# Mutating an antibody Fv against a HigA-family antitoxin

The target is a bacterial addiction module antidote protein of the HigA family, or one domain of it: MGVSRRTVNEVCTGKRTVTVETALMLAKVFDNTPDFWLNLQRRNDIWNVFHIPEKKARIDKARPLRDAFAGV

The starting binder is an antibody Fv: VH: QVQLVQSGGGVVQPRRSLRLSCAASGFTFSSYGMHWVRQAPGKGLEWVAVIWSNGINKYYADSVKGRFTVSRDNSKNTLYLQMNSLRAEDTSVYYCAREMKVTGSSSGFTLALDTWGQGTLVTVSS VL: QPVLTQPPSASGSPGQRVTISCSGSSSLFAAIAVNWYQQLPGTAPKLLIYSNNKRPSGVPDRFSGSKSGTSASLAISGLQSEDEAVYYCAAPGSNSPNEVVFGGGTKLTVL

In silico complex, binder last:
């Protein structure tokens, strides 16, 4: 199989980072797209950031660039 | 206690638009991904769309891409589906559903819908 | 895109055990979890089993799930007349972890 069962399980449960190389290998092993595996990582990362209060607070402080030009 | 209450269905002509609403209560709406699933009369379930809790990441079934837009207002605890350019094949009962938070699993990647609205019938008929 | 294949119908008598199969056509099926939904006549679907074999709160333990290889199974023991419903398996789509794919559904008749 070229990729261990432990690696697959850890990727699927969010316990292992998905690199581009790993995504390409998994896509070949499972006959799907690398985007499936990269998006699995992206889902977990975005969810974790929004559920860590200090990180969410920093994101909430960011303002759209259009607001920087308001009030002329 | 956890509840999704839907509204906004009806009979419309082809190529017209309709907006569905799904009002959430009994849970922290802003912490959950939300889905739309439809069911044509006498047929099985078909996934339509998802919007993540952040209100930004949105994904659609190929059958509705470019015509439907999912959105949410976390301040009003409400999920929406804007359906444009409606076709006869869009006739279905439309369900909103909450994506389950799954933690500590060792059984592979889980994508489950743990709470469903009551369904809203959309009929596209000339 | 993986197809989830279910028998279109199943039947059993009160008190019996019935199983409903769900097979995936993709090797991805081994890496993803299967969920089961119950749809009683005229009602919305209800999550019955998630993560292959786990029950949400409020689902009786006579409902059980299992998965091996390319097949998943829902078992209903002690069959009751109120179990008459359509049962759907579901899993993530092969090209996107944001997509849900449903099986065609199995109509269970209680004789």
């Amino acid at each position: 199989m070229g990729v261990s069962r432990r690696t697959v399980n850890e990727v699927c449960t969010g316990k292992r980072t998905v690199t581009v190389e790993t995504a390409l290998m998994l896509a070949k092993v499972f006959d799907n797209t690398p985007d499936f595996w990269l998006n699995l990582q992206r889902r977990n990362d975005i969810w974790n950031v929004f559920h860590i209060p200090e990180k969410k607070a920093r994101i909430d402080k960011a303002r759209p660039l259009r607001d920087a030009f308001a009030g002329v | 206690q956890v509840q999704l209450v839907q509204s906004g269905g009806g009979v419309v002509q082809p190529r017209r638009s309709l907006r569905l609403s799904c009002a959430a209560s009994g849970f922290t709406f802003s912490s959950y991904g939300m889905h739309w699933v439809r069911q044509a009369p006498g047929k099985g379930l078909e996934w339509v769309a998802v919007i993540w809790s952040n209100g930004i990441n949105k994904y659609y079934a190929d059958s509705v891409k470019g015509r439907f837009t999912v959105s949410r207002d976390n301040s009003k605890n409400t999920l929406y589906l804007q359906m444009n350019s409606l076709r006869a094949e869009d006739t279905s009962v439309y369900y909103c559903a909450r994506e389950m938070k799954v933690t500590g699993s060792s059984s592979g990647f889980t994508l489950a819908l743990d709470t469903w609205g009551q369904g809203t019938l959309v009929t596209v008929s000339s | 895109q993986p197809v989830l294949t279910q028998p279109p119908s199943a039947s059993g008598s009160p008190g019996q055990r019935v199983t409903i199969s769900c097979s995936g056509s993709s090797s991805l099926f081994a890496a993803i979890a299967v969920n089961w939904y119950q749809q009683l006549p005229g009602t919305a679907p209800k999550l019955l089993i998630y993560s292959n074999n786990k029950r949400p709160s409020g689902v009786p333990d006579r409902f059980s799930g299992s998965k091996s290889g390319t097949s998943a199974s829902l078992a209903i023991s002690g069959l009751q007349s109120e179990d008459e419903a359509v049962y759907y398996c579901a899993a993530p789509g092969s090209n996107s972890p944001n997509e849900v794919v449903f099986g065609g559904g199995t109509k269970l008749t209680v004789l």

The site is mostly helical, with hydrophobic side chains surrounding target Arg43. The heavy chain (HC) meets Cys12, Leu40, Ile46, Trp47 and Phe50, while the light chain (LC) covers Phe30, Phe36 and Trp37. Arg43 forms a salt bridge with HC Glu99 and a hydrogen bond with LC Asn98.

Binder residues carry HC or LC and are numbered sequentially along each chain; all others belong to the target. Every structure and effect on binding here is computed, not measured.

## 1. HC p.Trp52Tyr + HC p.Lys101Arg

HC Trp52, in CDR-H2, lies against Arg43 and Ile46, and HC Lys101, in CDR-H3, against Trp47. In the model, does this pair tighten or loosen the complex?

It tightens it, and both mutations carry forward. Each new residue keeps the same partners, HC Phe109 now reaches Arg43, and LC Ser27 loses a hydrogen bond to the Phe30 backbone. Arginine's flat, charged tip may suit the tryptophan ring, but neither mutation is tested alone.

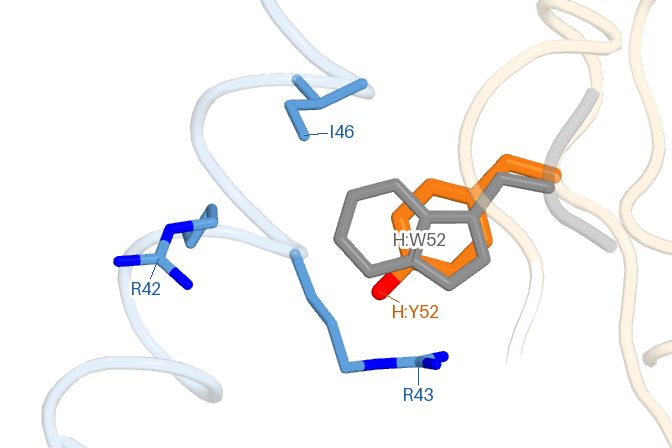
HC p.Trp52Tyr near Arg42, Arg43 and Ile46, with the old side chain gray, the new one orange and target residues blue. Throughout, dashed lines are the polar contacts of just the one model drawn; the text counts only contacts that most of the models share.

## 2. LC p.Ser94Gly

LC Ser94, in CDR-L3, hydrogen-bonds to Asn32 through its backbone. Would the variant bind more weakly than the best design so far, or more strongly?

More weakly, the model predicts. Glycine only grazes Asn32 and Phe36, and the bond disappears. Since glycine has the same backbone groups, added loop flexibility is a plausible cause.

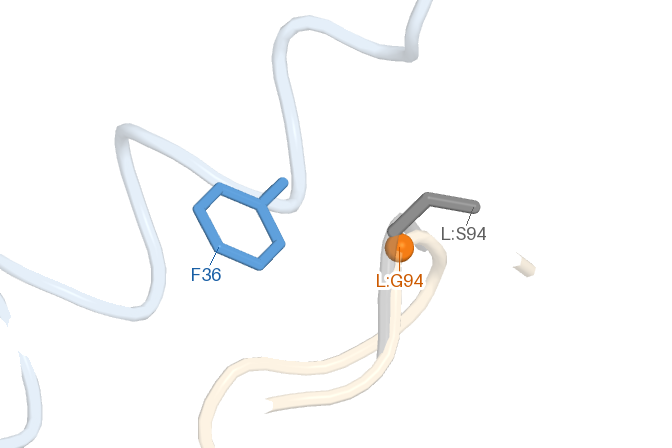
LC p.Ser94Gly near Phe36.

## 3. LC p.Ser27Ala

LC Ser27, in CDR-L1, rests against Phe30. Does the alanine variant bind more tightly?

No, predicted binding is essentially unchanged, so serine stays. Alanine makes the same contact, suggesting that the hydroxyl adds little.

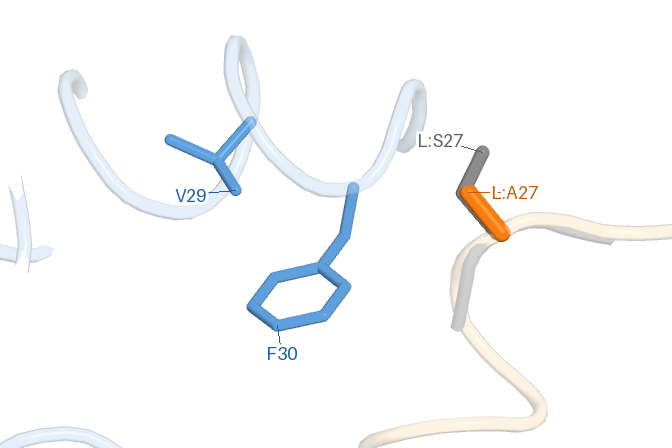
LC p.Ser27Ala near Val29 and Phe30.

## 4. HC p.Gly33Phe + HC p.Ser107Gly + LC p.Asn95Arg

HC Gly33, in CDR-H1, has no lasting target contact. HC Ser107 skims Asn9, and LC Asn95 skims Thr33 and Phe36. Would this variant hurt the binder's grip?

No, it is predicted to improve it, and all three mutations are kept. HC Phe33 settles against Arg43, Ile46 and Trp47, while the other two remain marginal. HC Ser30 gains a hydrogen bond to Lys56, and HC Ser31 bonds to Phe50 and His51. LC Ser27 loses its packing with Phe30, and LC Ser94 its bond to Asn32. The added ring could help by filling space, though its share is not isolated.

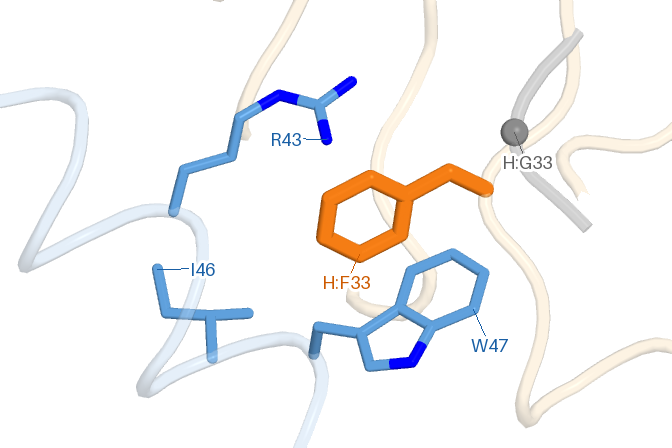
HC p.Gly33Phe near Arg43, Ile46 and Trp47.

## 5. HC p.Phe33Asn + LC p.Arg95Asn

HC Phe33 touches Arg43, Ile46 and Trp47, while LC Arg95 brushes Phe36. Does the pair tighten or loosen the modelled complex?

Neither, and it is not adopted. HC Asn33 hardly reaches Arg43, and LC Asn95 stays peripheral. The HC Ser30 and HC Ser31 hydrogen bonds vanish, while the LC Ser94 bond returns. That exchange may offset the losses, but the result cautions against crediting the previous gain to phenylalanine alone.

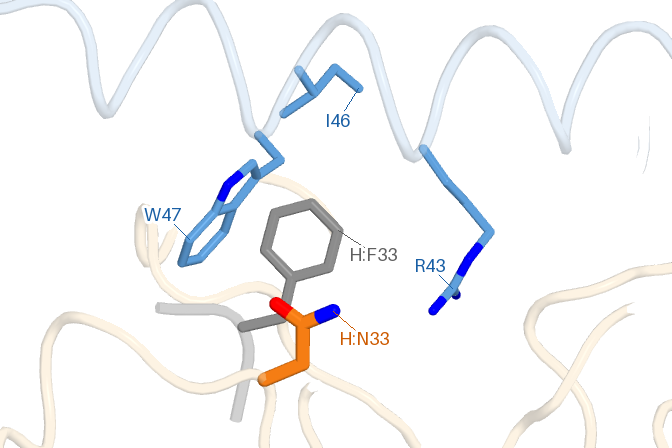
HC p.Phe33Asn near Arg43, Ile46 and Trp47.

## 6. HC p.Ser31Tyr + HC p.Phe33Leu + LC p.Leu28Pro

HC Ser31 hydrogen-bonds to Phe50 and His51, and HC Phe33 lies against Arg43, Ile46 and Trp47. LC Leu28 nestles among Phe30, Phe36 and Trp37. Would binding be weaker or stronger?

Much weaker, by prediction. The model finds no reliable placement for the binder, so there are no new contacts to read. Proline could distort CDR-L1 and vacate the aromatic cluster, but any of the three mutations may contribute.

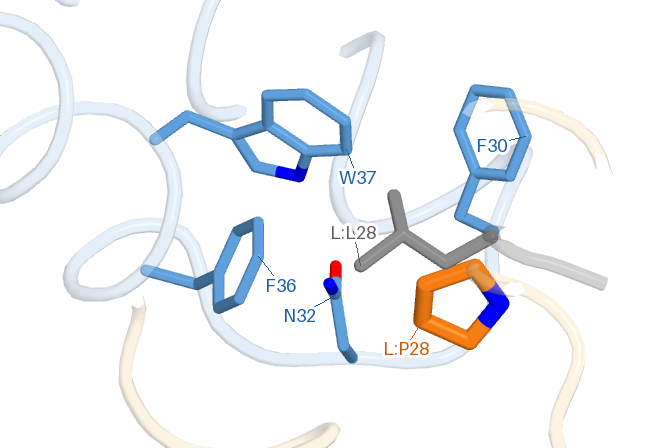
LC p.Leu28Pro near Phe30, Asn32, Phe36 and Trp37.

## 7. HC p.Phe109Leu

HC Phe109, in CDR-H3, contacts Cys12, Leu40 and Arg43. Does the leucine variant bind more tightly?

No, computed binding is about equal, and phenylalanine stays. Leucine touches Phe36 and Leu40 and makes a main-chain hydrogen bond with Cys12. A sizeable hydrophobic group appears sufficient, with or without a ring.

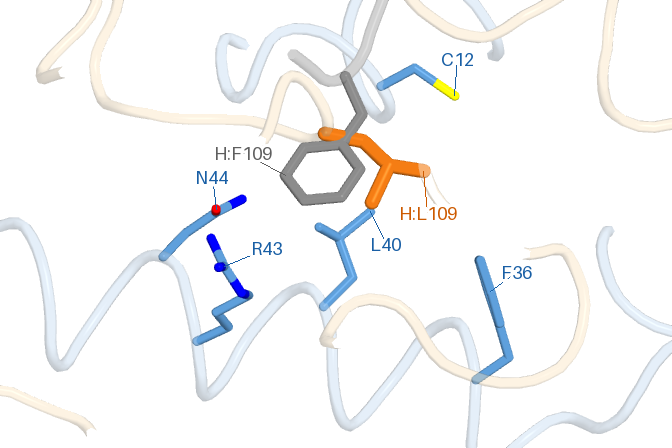
HC p.Phe109Leu near Cys12, Phe36, Leu40, Arg43 and Asn44.

## 8. HC p.Tyr32Phe + LC p.Leu28Arg

HC Tyr32 lightly touches Trp47 and His51, while LC Leu28 sits among Phe30, Phe36 and Trp37. Would this pair hurt the grip?

Yes, predicted binding falls sharply. HC Phe32 rests against Trp47, but LC Arg28 gives up the aromatic cluster for a hydrogen bond to the Asp31 backbone. LC Ser27 also loses its bond to Phe30, which the best design so far has regained. Replacing a nonpolar anchor with a charge is the likelier cause, although the mutations are not separated.

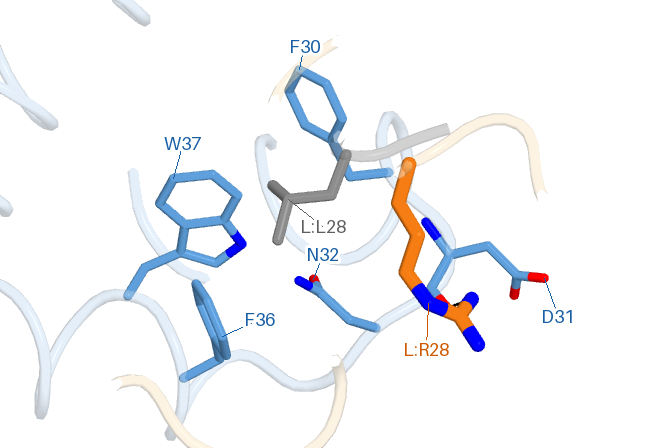
LC p.Leu28Arg near Phe30, Asp31, Asn32, Phe36 and Trp37.

## 9. HC p.Phe109Glu

HC Phe109 spans Cys12, Leu40 and Arg43. In the model, does glutamate tighten or loosen the complex?

It loosens it. Glutamate retains only Cys12 and forms no salt bridge with Arg43. Given that leucine is tolerated, lost hydrophobic contact with Leu40 is a likely reason.

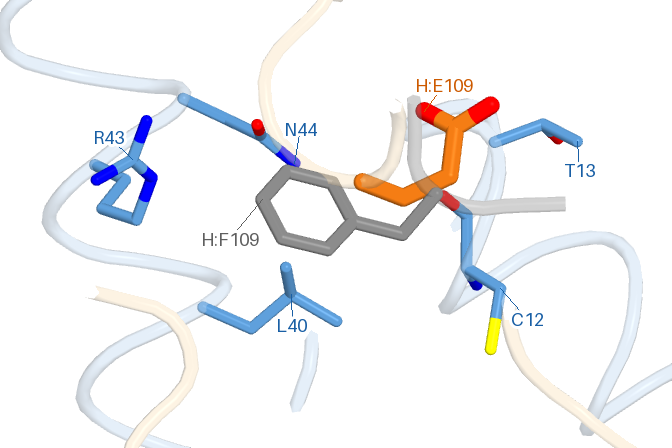
HC p.Phe109Glu near Cys12, Thr13, Leu40, Arg43 and Asn44.

## 10. HC p.Gly108Tyr

HC Gly108, in CDR-H3, skirts Asn9, Cys12 and Thr13. Would the tyrosine variant bind more weakly or more strongly?

More strongly, the model predicts, and it becomes the best design so far. Tyrosine only grazes Cys12 and Thr13, so contacts do not explain the gain. Replacing glycine might stiffen the loop.

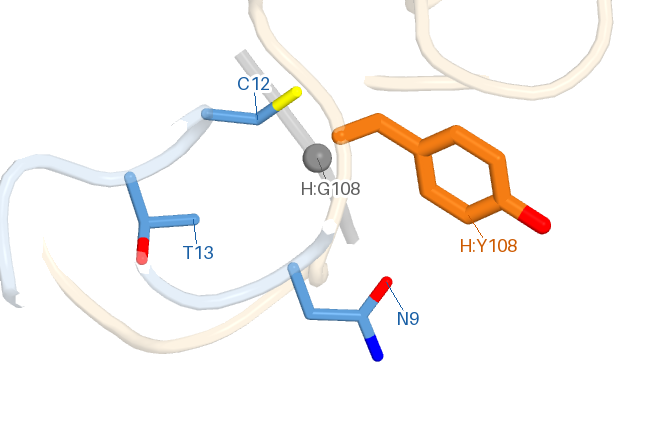
HC p.Gly108Tyr near Asn9, Cys12 and Thr13.

## 11. HC p.Thr103Ser + LC p.Ser27Ala + LC p.Glu99Tyr

LC Ser27 hydrogen-bonds to the Phe30 backbone. HC Thr103 and LC Glu99, both in third CDR loops, have no consistent target contact. Does this variant bind more tightly?

No, predicted binding is about the same, and it is set aside. LC Ala27 leans on Phe30 and LC Ser94 regains its bond to Asn32, perhaps making up for the lost hydroxyl. The other two positions remain out of contact.

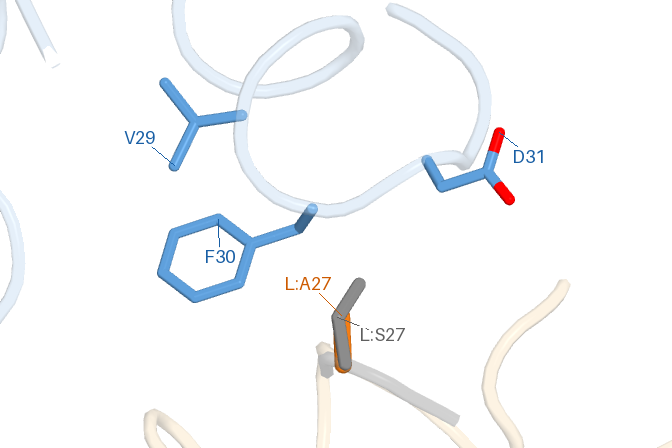
LC p.Ser27Ala near Val29, Phe30 and Asp31.

## 12. HC p.Tyr52Phe

HC Tyr52 lies against Arg43 and Ile46. Would removing its hydroxyl hurt the grip?

No, modelled binding holds steady, and tyrosine stays. Phenylalanine keeps both partners, so the ring probably does the work.

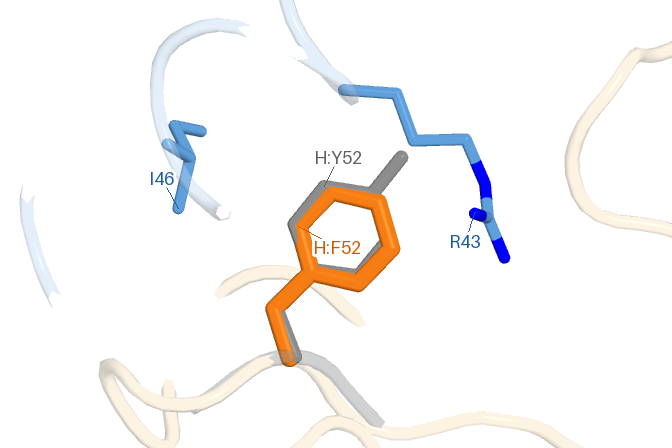
HC p.Tyr52Phe near Arg43 and Ile46.

## 13. HC p.Tyr32Met + LC p.Ser27Gly

HC Tyr32 now rests against Trp47, and LC Ser27 bonds to the Phe30 backbone. Does the pair tighten or loosen the modelled complex?

Neither, so it is not kept. Methionine preserves the Trp47 contact, while glycine scarcely reaches Phe30. This tolerance at HC position 32 adds to the suspicion that LC p.Leu28Arg drives the loss in variant 8.

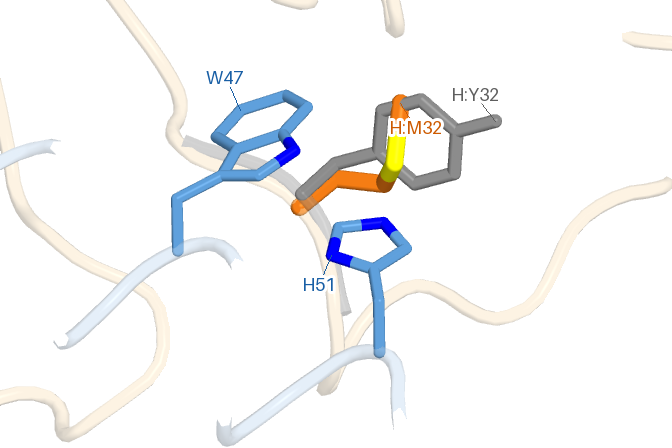
HC p.Tyr32Met near Trp47 and His51.

## 14. LC p.Ser27Ala

Unlike in variant 3, LC Ser27 starts with its hydrogen bond to Phe30 in place. Would alanine alone bind more weakly or more strongly?

Probably neither; the predictions are roughly equal, and serine stays. Alanine trades the bond for nonpolar contact with Phe30, apparently an even exchange.

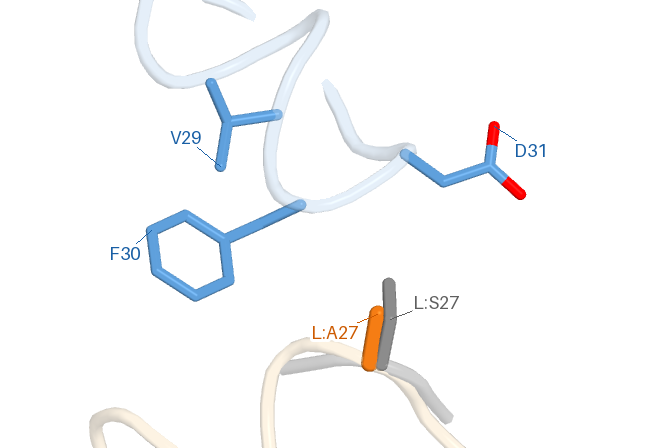
LC p.Ser27Ala near Val29, Phe30 and Asp31.

## 15. LC p.Glu99Tyr

LC Glu99, in CDR-L3, makes no lasting contact with the target. Does the tyrosine variant bind more tightly?

No, computed binding is essentially unchanged, and glutamate stays. Tyrosine also fails to engage the target, which probably explains the indifference.

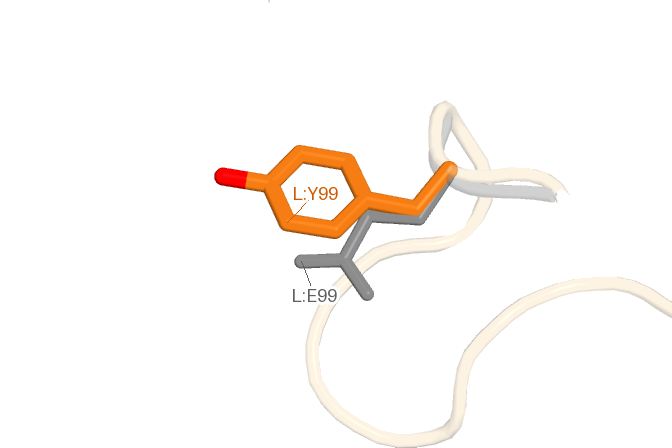
LC p.Glu99Tyr, with no target residue close enough to show.

## What the predictions favor

The best design overall is variant 10: VH: QVQLVQSGGGVVQPRRSLRLSCAASGFTFSSYFMHWVRQAPGKGLEWVAVIYSNGINKYYADSVKGRFTVSRDNSKNTLYLQMNSLRAEDTSVYYCAREMRVTGSSGYFTLALDTWGQGTLVTVSS VL: QPVLTQPPSASGSPGQRVTISCSGSSSLFAAIAVNWYQQLPGTAPKLLIYSNNKRPSGVPDRFSGSKSGTSASLAISGLQSEDEAVYYCAAPGSRSPNEVVFGGGTKLTVL

It carries HC p.Gly33Phe + HC p.Trp52Tyr + HC p.Lys101Arg + HC p.Ser107Gly + HC p.Gly108Tyr + LC p.Asn95Arg. It is predicted to bind far better than the start, with moderate confidence in the modelled interface.

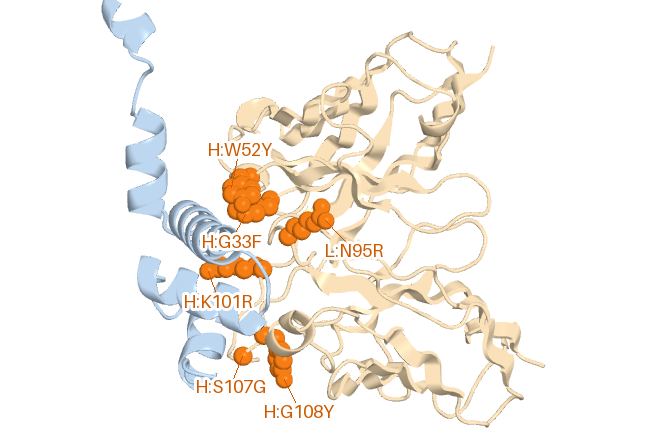
The final complex, with the target pale blue, the binder pale orange and side chains that differ from the start as orange spheres.

The predictions favor hydrophobic coverage around Arg43. They support leucine at LC 28 for Phe30, Phe36 and Trp37, phenylalanine or leucine at HC 109 for Leu40, and an aromatic ring at HC 52 for Arg43 and Ile46. HC Tyr32, HC Phe33 and HC Arg101 cover Trp47, though the first two appear replaceable. Arg43 keeps its polar partners, HC Glu99 and LC Asn98, and LC Pro97 lies against Phe36 and Leu40, but these three are untested.

At the edges, tyrosine is favored over glycine at HC 108, while LC 27 accepts serine, alanine or glycine. The changes to avoid are glutamate at HC 109, glycine at LC 94 and, judging from combined mutations only, proline or arginine at LC 28.